The starting design is a 92-residue helical minibinder, set against Enhancer of yellow 2 transcription factor from the melanogaster group of flies.

Target: MPNSKETGTDPDPVDDLKLSGSDSVALKDLLQKRLLECGWRKDIEEMIRHTIEERGVANLSRDQLAAEIVPHARALVPDVIKKEMLMRVRAALESSLPPEKN

Starting binder: GPLSPEDIENSGGPNGFMDDVKFVQRVRKRILKKIKKARKKHPKASKKKIKKLIRKIIKKVIKKAIKEAGGNQDAIDLLNVLAAVVKKRFLN

Here is the predicted structure of the unmutated complex.
């Protein structure tokens, strides 16, 4: 997705804090890889099955069931992976800065 | 059809983190626009005065953005990263 909206001034260092499109793709790919490696998808399958048993399919629509599960699914992401993602976002933002000014 | 891990992943897994990143990028743009405006409005301001203005801009925008995040801790963590990066760039 191109960010076609310019932030106004090209020579202004303001644009240098932008996370690039290739950085965004790399971050998403890394997160997906880490989730696959740690068994997150299998954990979610079990959570879905358990939630359906507990609540019964007749009580919730598909969207309502998903909305109930999503917060727990985000909490299942191991902290080590979240920390890795945060460090990579910080590094990408810092590397996009101009040299520190005098 | 039956709900799958892919459906959850698309709603809150990797795509949810990238939505949080997009939200934080909007906040970044807001901070940078306000800093640019403050510099333009005060072209003769001392270095010390401009830093005070920038500090206030960062604090106000980040505080409001944390409220907008509505308890989404992943977004809040990213906002704290953003705050640290912009403070380092503009206040040192």
């Amino acid at each position: 997705m191109p960010n076609s909206k310019e932030t106004g001034t090209d020579p202004d260092p303001v644009d240098d804090l932008k996370l690039s499109g290739s950085d965004s793709v790399a971050l998403k790919d890394l997160l997906q890889k880490r989730l696959l490696e740690c068994g997150w998808r299998k954990d979610i399958e079990e959570m879905i099955r358990h939630t359906i048993e507990e609540r019964g399919v007749a009580n919730l629509s598909r969207d309502q069931l998903a909305a109930e599960i999503v917060p727990h699914a985000r909490a299942l992401v191991p902290d080590v992976i979240k920390k890795e993602m945060l460090m990579r976002v910080r590094a990408a933002l810092e590397s996009s800065l101009p040299p520190e000014k005098n | 059809g039956p709900l799958s891990p892919e459906d959850i992943e698309n709603s809150g897994g990797p795509n949810g983190f990238m939505d949080d990143v997009k939200f934080v990028q909007r906040v970044r743009k807001r901070i940078l626009k306000k800093i640019k405006k403050a510099r333009k409005k005060h072209p003769k301001a001392s270095k010390k005065k401009i830093k005070k203005l920038i500090r206030k801009i960062i604090k106000k925008v980040i505080k409001k953005a944390i409220k907008e995040a509505g308890g989404n801790q992943d977004a809040i963590d990213l906002l704290n990263v953003l705050a640290a990066v912009v403070k380092k760039r503009f206040l040192n």

The binder's opening loop and helix 1 lay L3 and I8 against target A66 and its neighbours. Helix 2 places P14 and F17 around target L31, and helix 4 runs along target L86, V89 and L93. Residues belong to the binder unless marked as the target's. All structures and binding changes here are computed predictions, not measurements.

## Design 1

Should G1I+L78H be avoided?

Result: Yes, predicted binding drops. I1 rests on target L60 and R62 but loses the backbone hydrogen bond to the latter. H78 keeps leucine's partners, target L86 and V89, a greasy pair that probably suits polar histidine less.

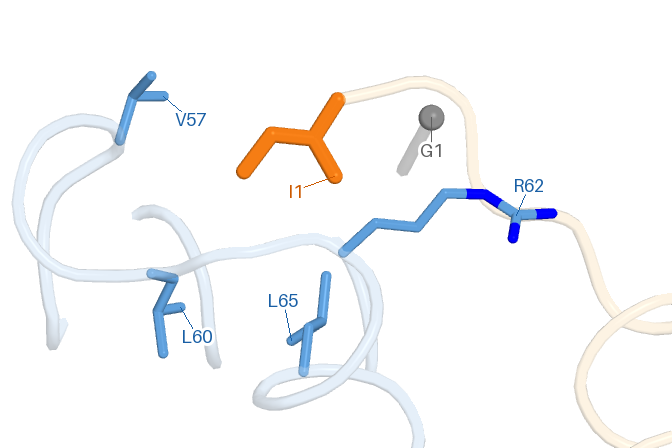
G1I near target L60 and R62, with the old binder overlaid on the new pose, the old side chain gray, the new orange and target residues blue. The close-ups each come from a single predicted structure, whose polar contacts are dashed; the discussion ignores those that don't recur across predictions.

## Design 2

If we make L3E+N72L+D77G, do we lose affinity?

Result: Yes, predicted affinity falls sharply. The binder cannot be placed reliably, so its new contacts are unknown. Plausibly, charge is unwelcome where L3 met target L65 and A66, and glycine loosens helix 4 where D77 met target L86.

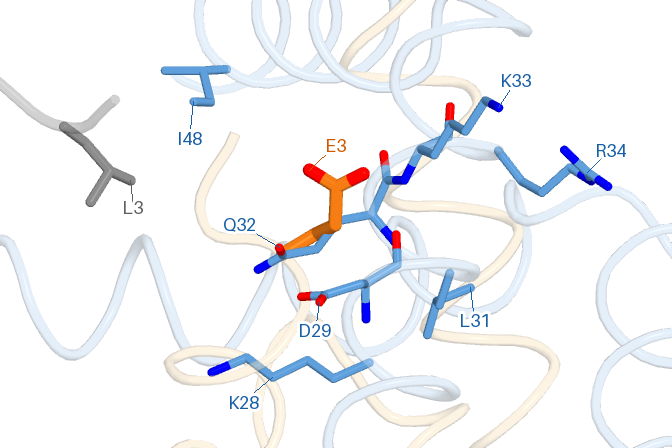
L3E overlaid on the earlier pose, with target K28, L31, Q32 and I48.

## Design 3

Would V21A+K36V+V81Y strengthen the binder's grip?

Result: No, the modelled grip weakens. Y81 stays on target R90 and adds a hydrogen bond to target E94, while A21 meets target L19 and V89. But the binder shifts, and N15 and M18 leave target K28, perhaps to accommodate the bulky tyrosine.

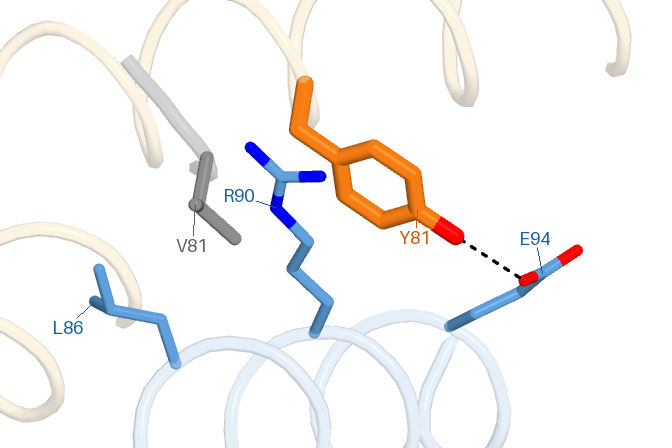
V81Y with target L86, R90 and E94.

## Design 4

Would ordering P2R+E9L+R89S give us a better binder?

Result: No, an equivalent one is predicted. L9 trades a salt bridge with target R41 for contact with target Q32, and S89 gives up arginine's packing against target P13 and L97. Neither old interaction seems essential.

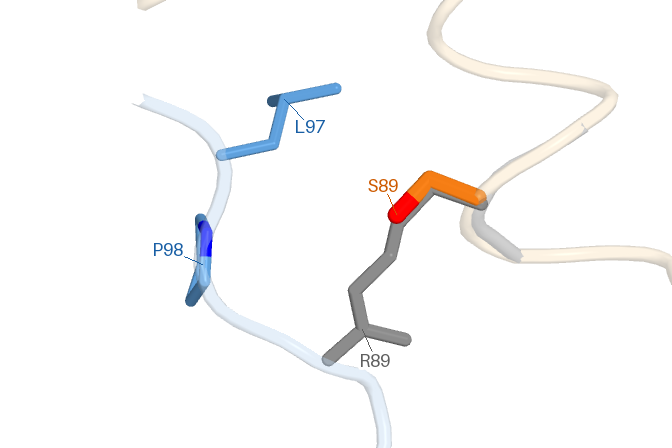
R89S near target L97 and P98, with the old binder overlaid on the new pose.

## Design 5

Is binding lower or higher after F17D+K47I+F90I?

Result: Much lower, by prediction. F17 nestled among target L31, M85 and V89, whereas D17 only grazes target K82. Losing that hydrophobic ring is a likely cause, though position 90 also lets go of target L17.

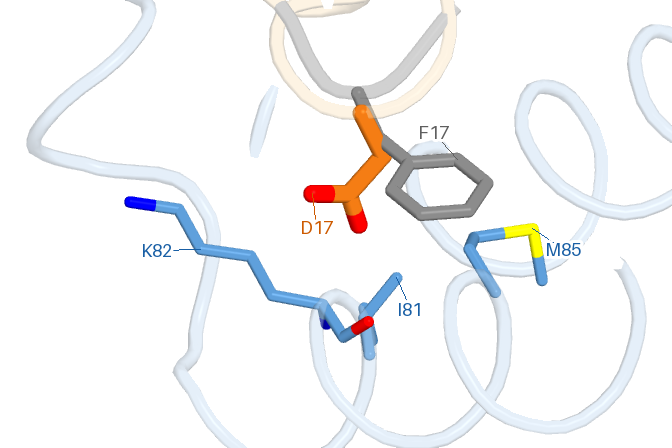
F17D near target I81, K82 and M85, with the old binder overlaid on the new pose.

## Design 6

Should P14I+V86L be avoided?

Result: No, it boosts predicted binding. I14 keeps target L31 and Q32 and exchanges target L35 for K28, while L86 has no lasting contact. Either could help, perhaps through packing or helix stability. This replaces the start as the working design.

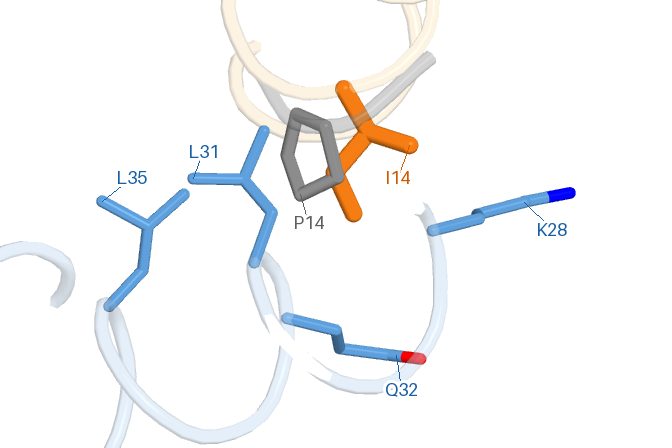
P14I with target K28, L31, Q32 and L35.

## Design 7

If we make E9Q+R28D, do we lose affinity?

Result: Yes, computed affinity falls. Q9 loses the salt bridge to target R41. R28 formed hydrogen bonds to target S96 and the backbone of target L17, which the short, acidic aspartate apparently cannot replace.

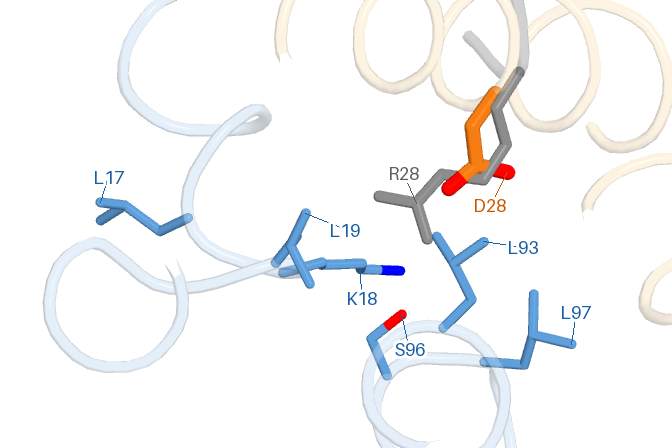
R28D with target L17, K18, L93 and S96.

## Design 8

Would L3I+E9K tighten the hold on the target?

Result: No, the predicted hold weakens. I3 loses leucine's contact with target I48. K9 puts a positive charge beside target R41, probably turning attraction into repulsion.

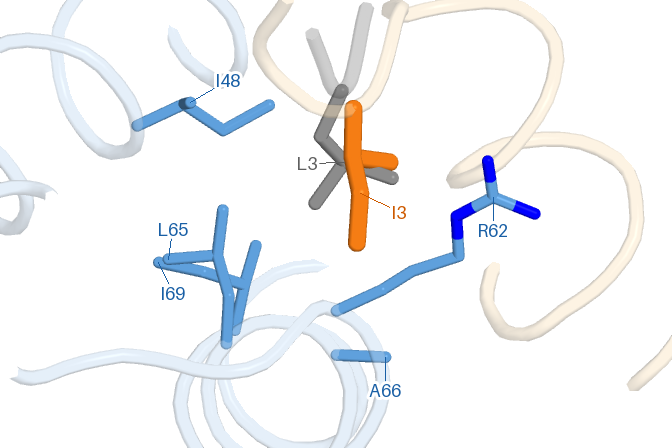
L3I with target I48, R62, L65 and A66.

## Design 9

Would ordering G1Q+V85D improve on what we have?

Result: No, expect a far worse binder. Q1 preserves the backbone hydrogen bond to target R62, but D85 abandons valine's contacts with target R90, L93 and E94. That suggests position 85 needs a nonpolar side chain.

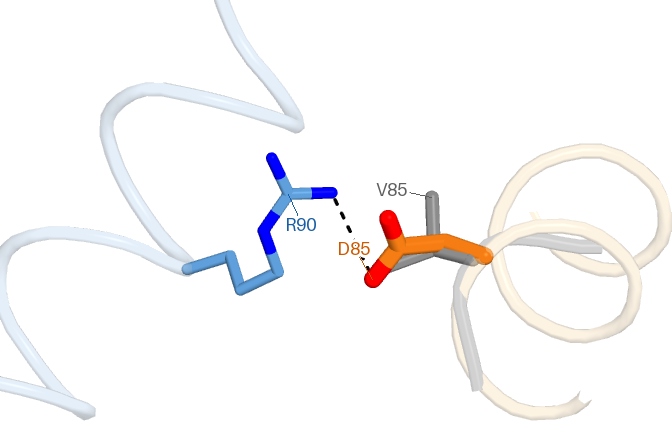
V85D near target R90, with the old binder overlaid on the new pose.

## Design 10

Is binding lower or higher after G1D+L3M+G12E?

Result: Predicted binding is lower. E12 gains a salt bridge to target R74, but D1 loses the hydrogen bond to target R62, and M3 leaves target I48 and L65. The loop's losses may outweigh the gain.

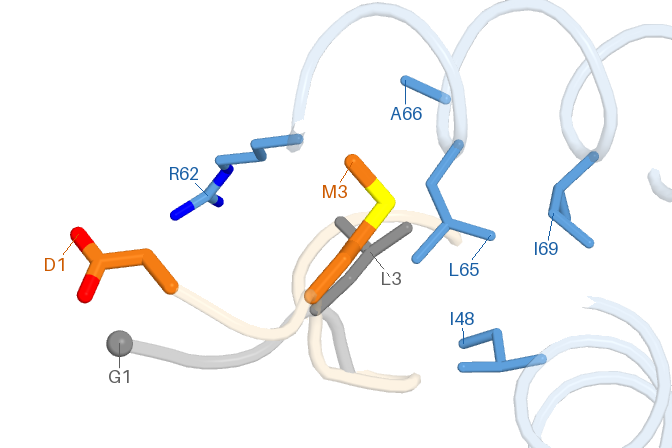
L3M and G1D with target I48, R62, L65 and A66.

## Design 11

Should I8K+K47N be avoided?

Result: Yes, modelled binding drops steeply. I8 sat among target W40, I44, A66, I69 and V70. K8 instead pairs with target E45, and the binder shifts. Position 47 makes no steady contact either way, so the vacated hydrophobic patch is the likely cause.

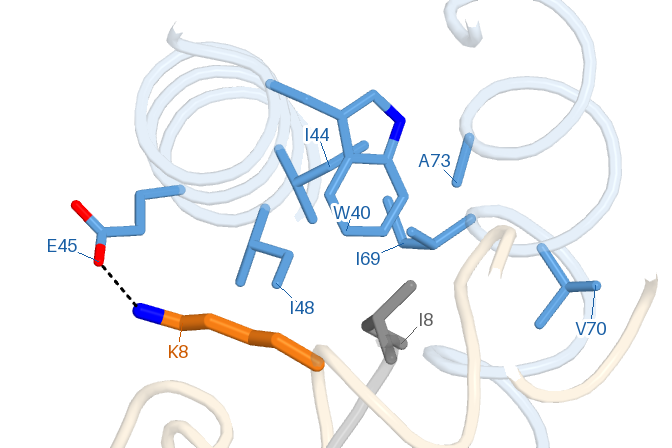
I8K with target W40, I44, E45 and I69.

## Design 12

If we make P5W+G13Y+D20E, do we lose affinity?

Result: No, predicted affinity is kept. W5 retains proline's partners, target R41, I44 and E45, and E20 still pairs with target R74. Y13 adds packing around target L31 and V77, possibly offset by contacts that G1, L3 and I8 lose. The working design stays.

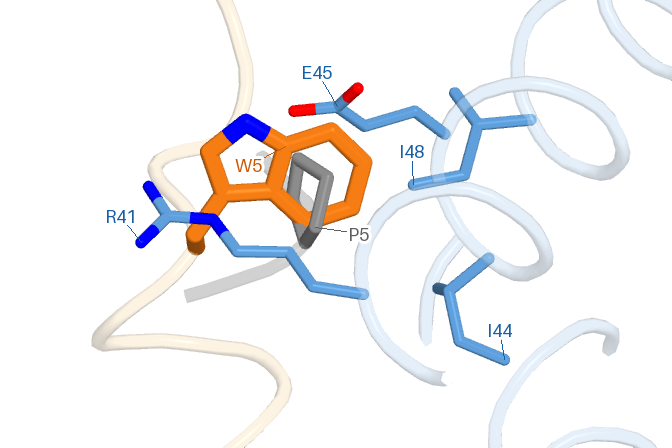
P5W with target R41, I44, E45 and I48.

## Design 13

Would I14V+Q25M+R28A strengthen the grip?

Result: Yes, it strengthens predicted binding. V14 keeps isoleucine's partners. M25 moves from target L19 to target L17, K18 and L93, the surface R28 covered, so methionine may compensate for the lost arginine. K36 also gains a salt bridge with target D12. This becomes the working design.

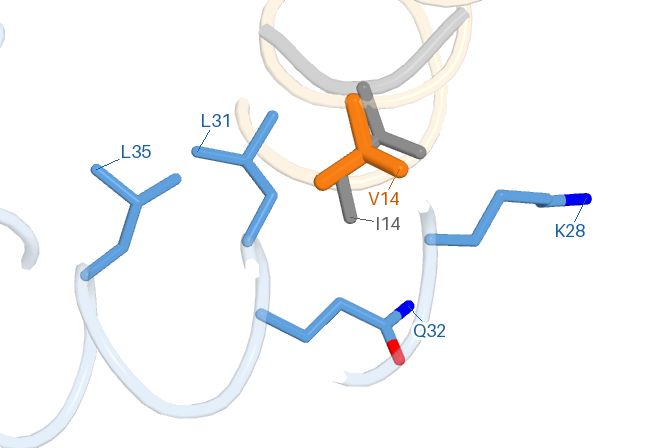
I14V with target K28, L31, Q32 and L35.

## Design 14

Would ordering P5A+I8V+V14P give us a better binder?

Result: No, a worse one is predicted. A5 keeps proline's contacts and P14 adds target L35, but the shorter V8 no longer reaches target A66. Underfilling that patch may be the cost.

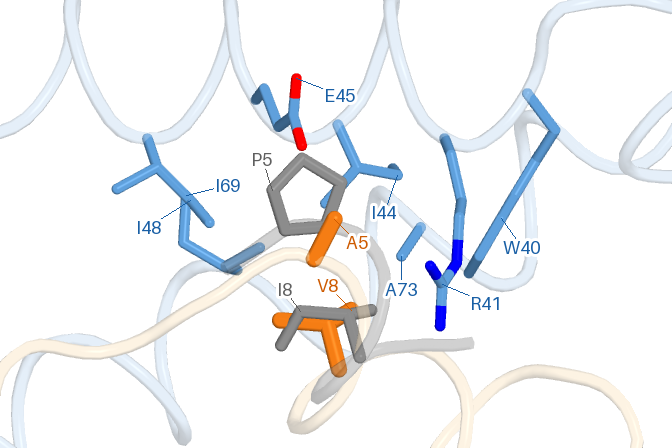
I8V and P5A with target R41, I44, E45 and I69.

## Design 15

Is binding lower or higher after G16Y+V85H?

Result: Far lower, as modelled. Y16 leans on target R74, which glycine only brushed. H85 keeps target E94 but trades target R90 for L97. A larger, polar ring may fit valine's site poorly, though the contacts hardly explain so large a drop.

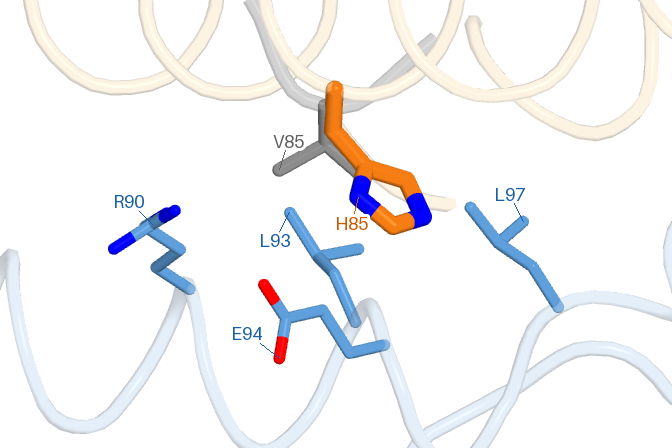
V85H with target R90, L93, E94 and L97.

## Design 16

Should G12S+V14P+V24M be avoided?

Result: No, it boosts computed binding. S12 picks up target W40, P14 adds target L35, and M24 reaches target V89 and L93, where valine made no steady contact. Fuller coverage of hydrophobic surface plausibly explains the gain. All three enter the working design.

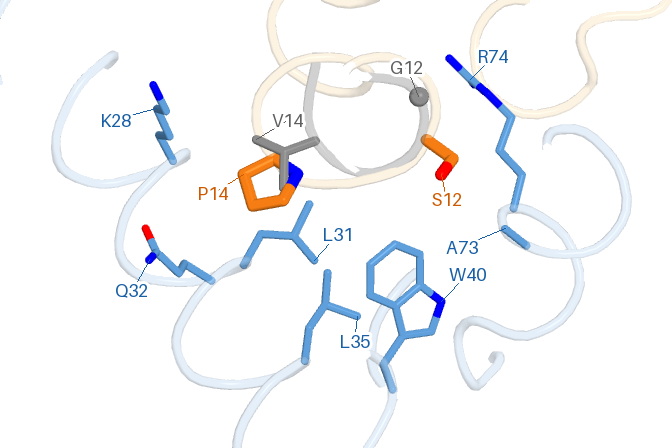
V14P and G12S with target L31, L35, W40 and R74.

## Design 17

If we make P14F+F17I+D77W, do we lose affinity?

Result: Yes, predicted affinity plunges. F14 leaves target K28, L31 and Q32 for the area around target W40 and A73. I17 loses target L31, M85 and V89, while W77 stays on target L86. Being hydrophobic seems insufficient without the shape to fit.

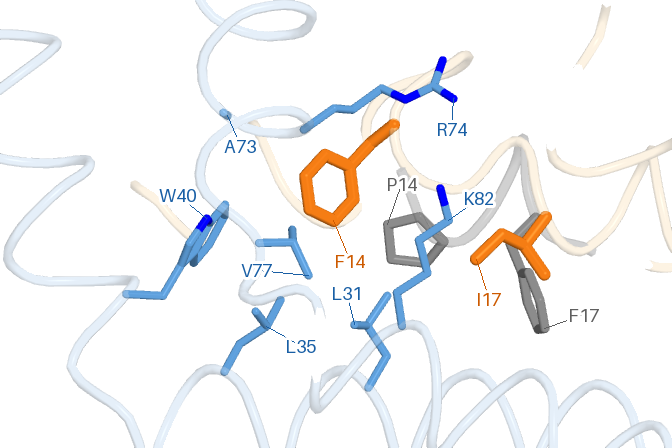
P14F and F17I near target L31, L35, W40 and K82, with the old binder overlaid on the new pose.

## Design 18

Would P14S+K36N+V81W strengthen the binder's hold?

Result: No, the modelled hold weakens greatly. S14 forms a hydrogen bond to target Q32 but loses target K28 and L35. N36 forfeits the salt bridge with target D12, and bulky W81 exchanges target L86 for L93. Any of these may contribute.

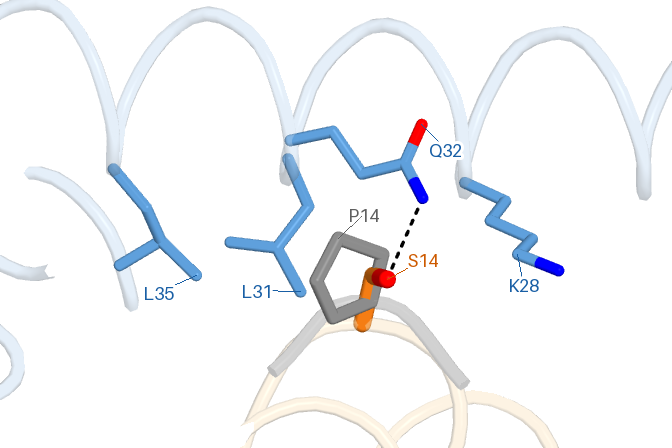
P14S with target K28, L31, Q32 and L35.

## Design 19

Is binding lower or higher after S12A+P14V+R39K?

Result: Neither; predicted binding is essentially the same. A12 still meets target W40, so serine's hydroxyl seems dispensable. V14 releases target L35 and K39 loses the salt bridge to target E100, at no evident net cost. The working design stays.

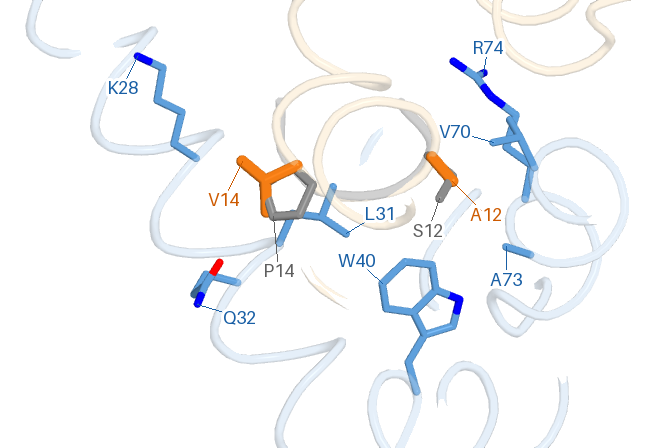
P14V and S12A with target K28, L31, Q32 and W40.

## What the target wants

The best overall is design 16, predicted to bind far better than the start. It carries G12S+V24M+Q25M+R28A+V86L, with position 14 back at proline.

Final binder: GPLSPEDIENSSGPNGFMDDVKFMMRVAKRILKKIKKARKKHPKASKKKIKKLIRKIIKKVIKKAIKEAGGNQDAIDLLNVLAAVLKKRFLN

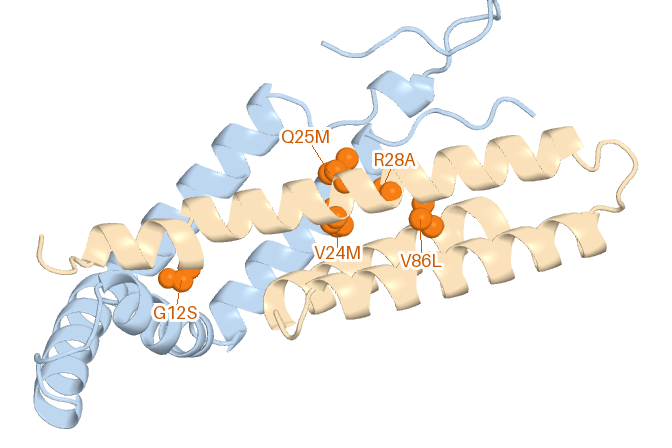
The final complex, target pale blue and binder pale orange, with side chains that differ from the start as orange spheres.

Because substitutions always come in groups, each position's role is an inference. The predictions favor well-fitted hydrophobic side chains: leucine at 3 against target I48 and L65, isoleucine at 8 among target I44, A66 and I69, and phenylalanine at 17 against target L31, M85 and V89. Position 14 accepts proline, valine or isoleucine, while 81 and 85 do best as compact valines beside target R90.

They also favor methionines at 24 and 25 reaching toward target L93, alongside alanine at 28 and serine or alanine at 12. Around this core, the best design keeps acidic D7, D20 and D74 facing the target's basic residues, and K36 facing target D12.

The predictions argue against charge at 3, 8, 17 or 85, lysine at 9, aspartate at 28, phenylalanine or serine at 14, smaller side chains at 8 or 17, and rings at 81 or 85. A new hydrogen bond or salt bridge seldom appears to repay lost hydrophobic packing.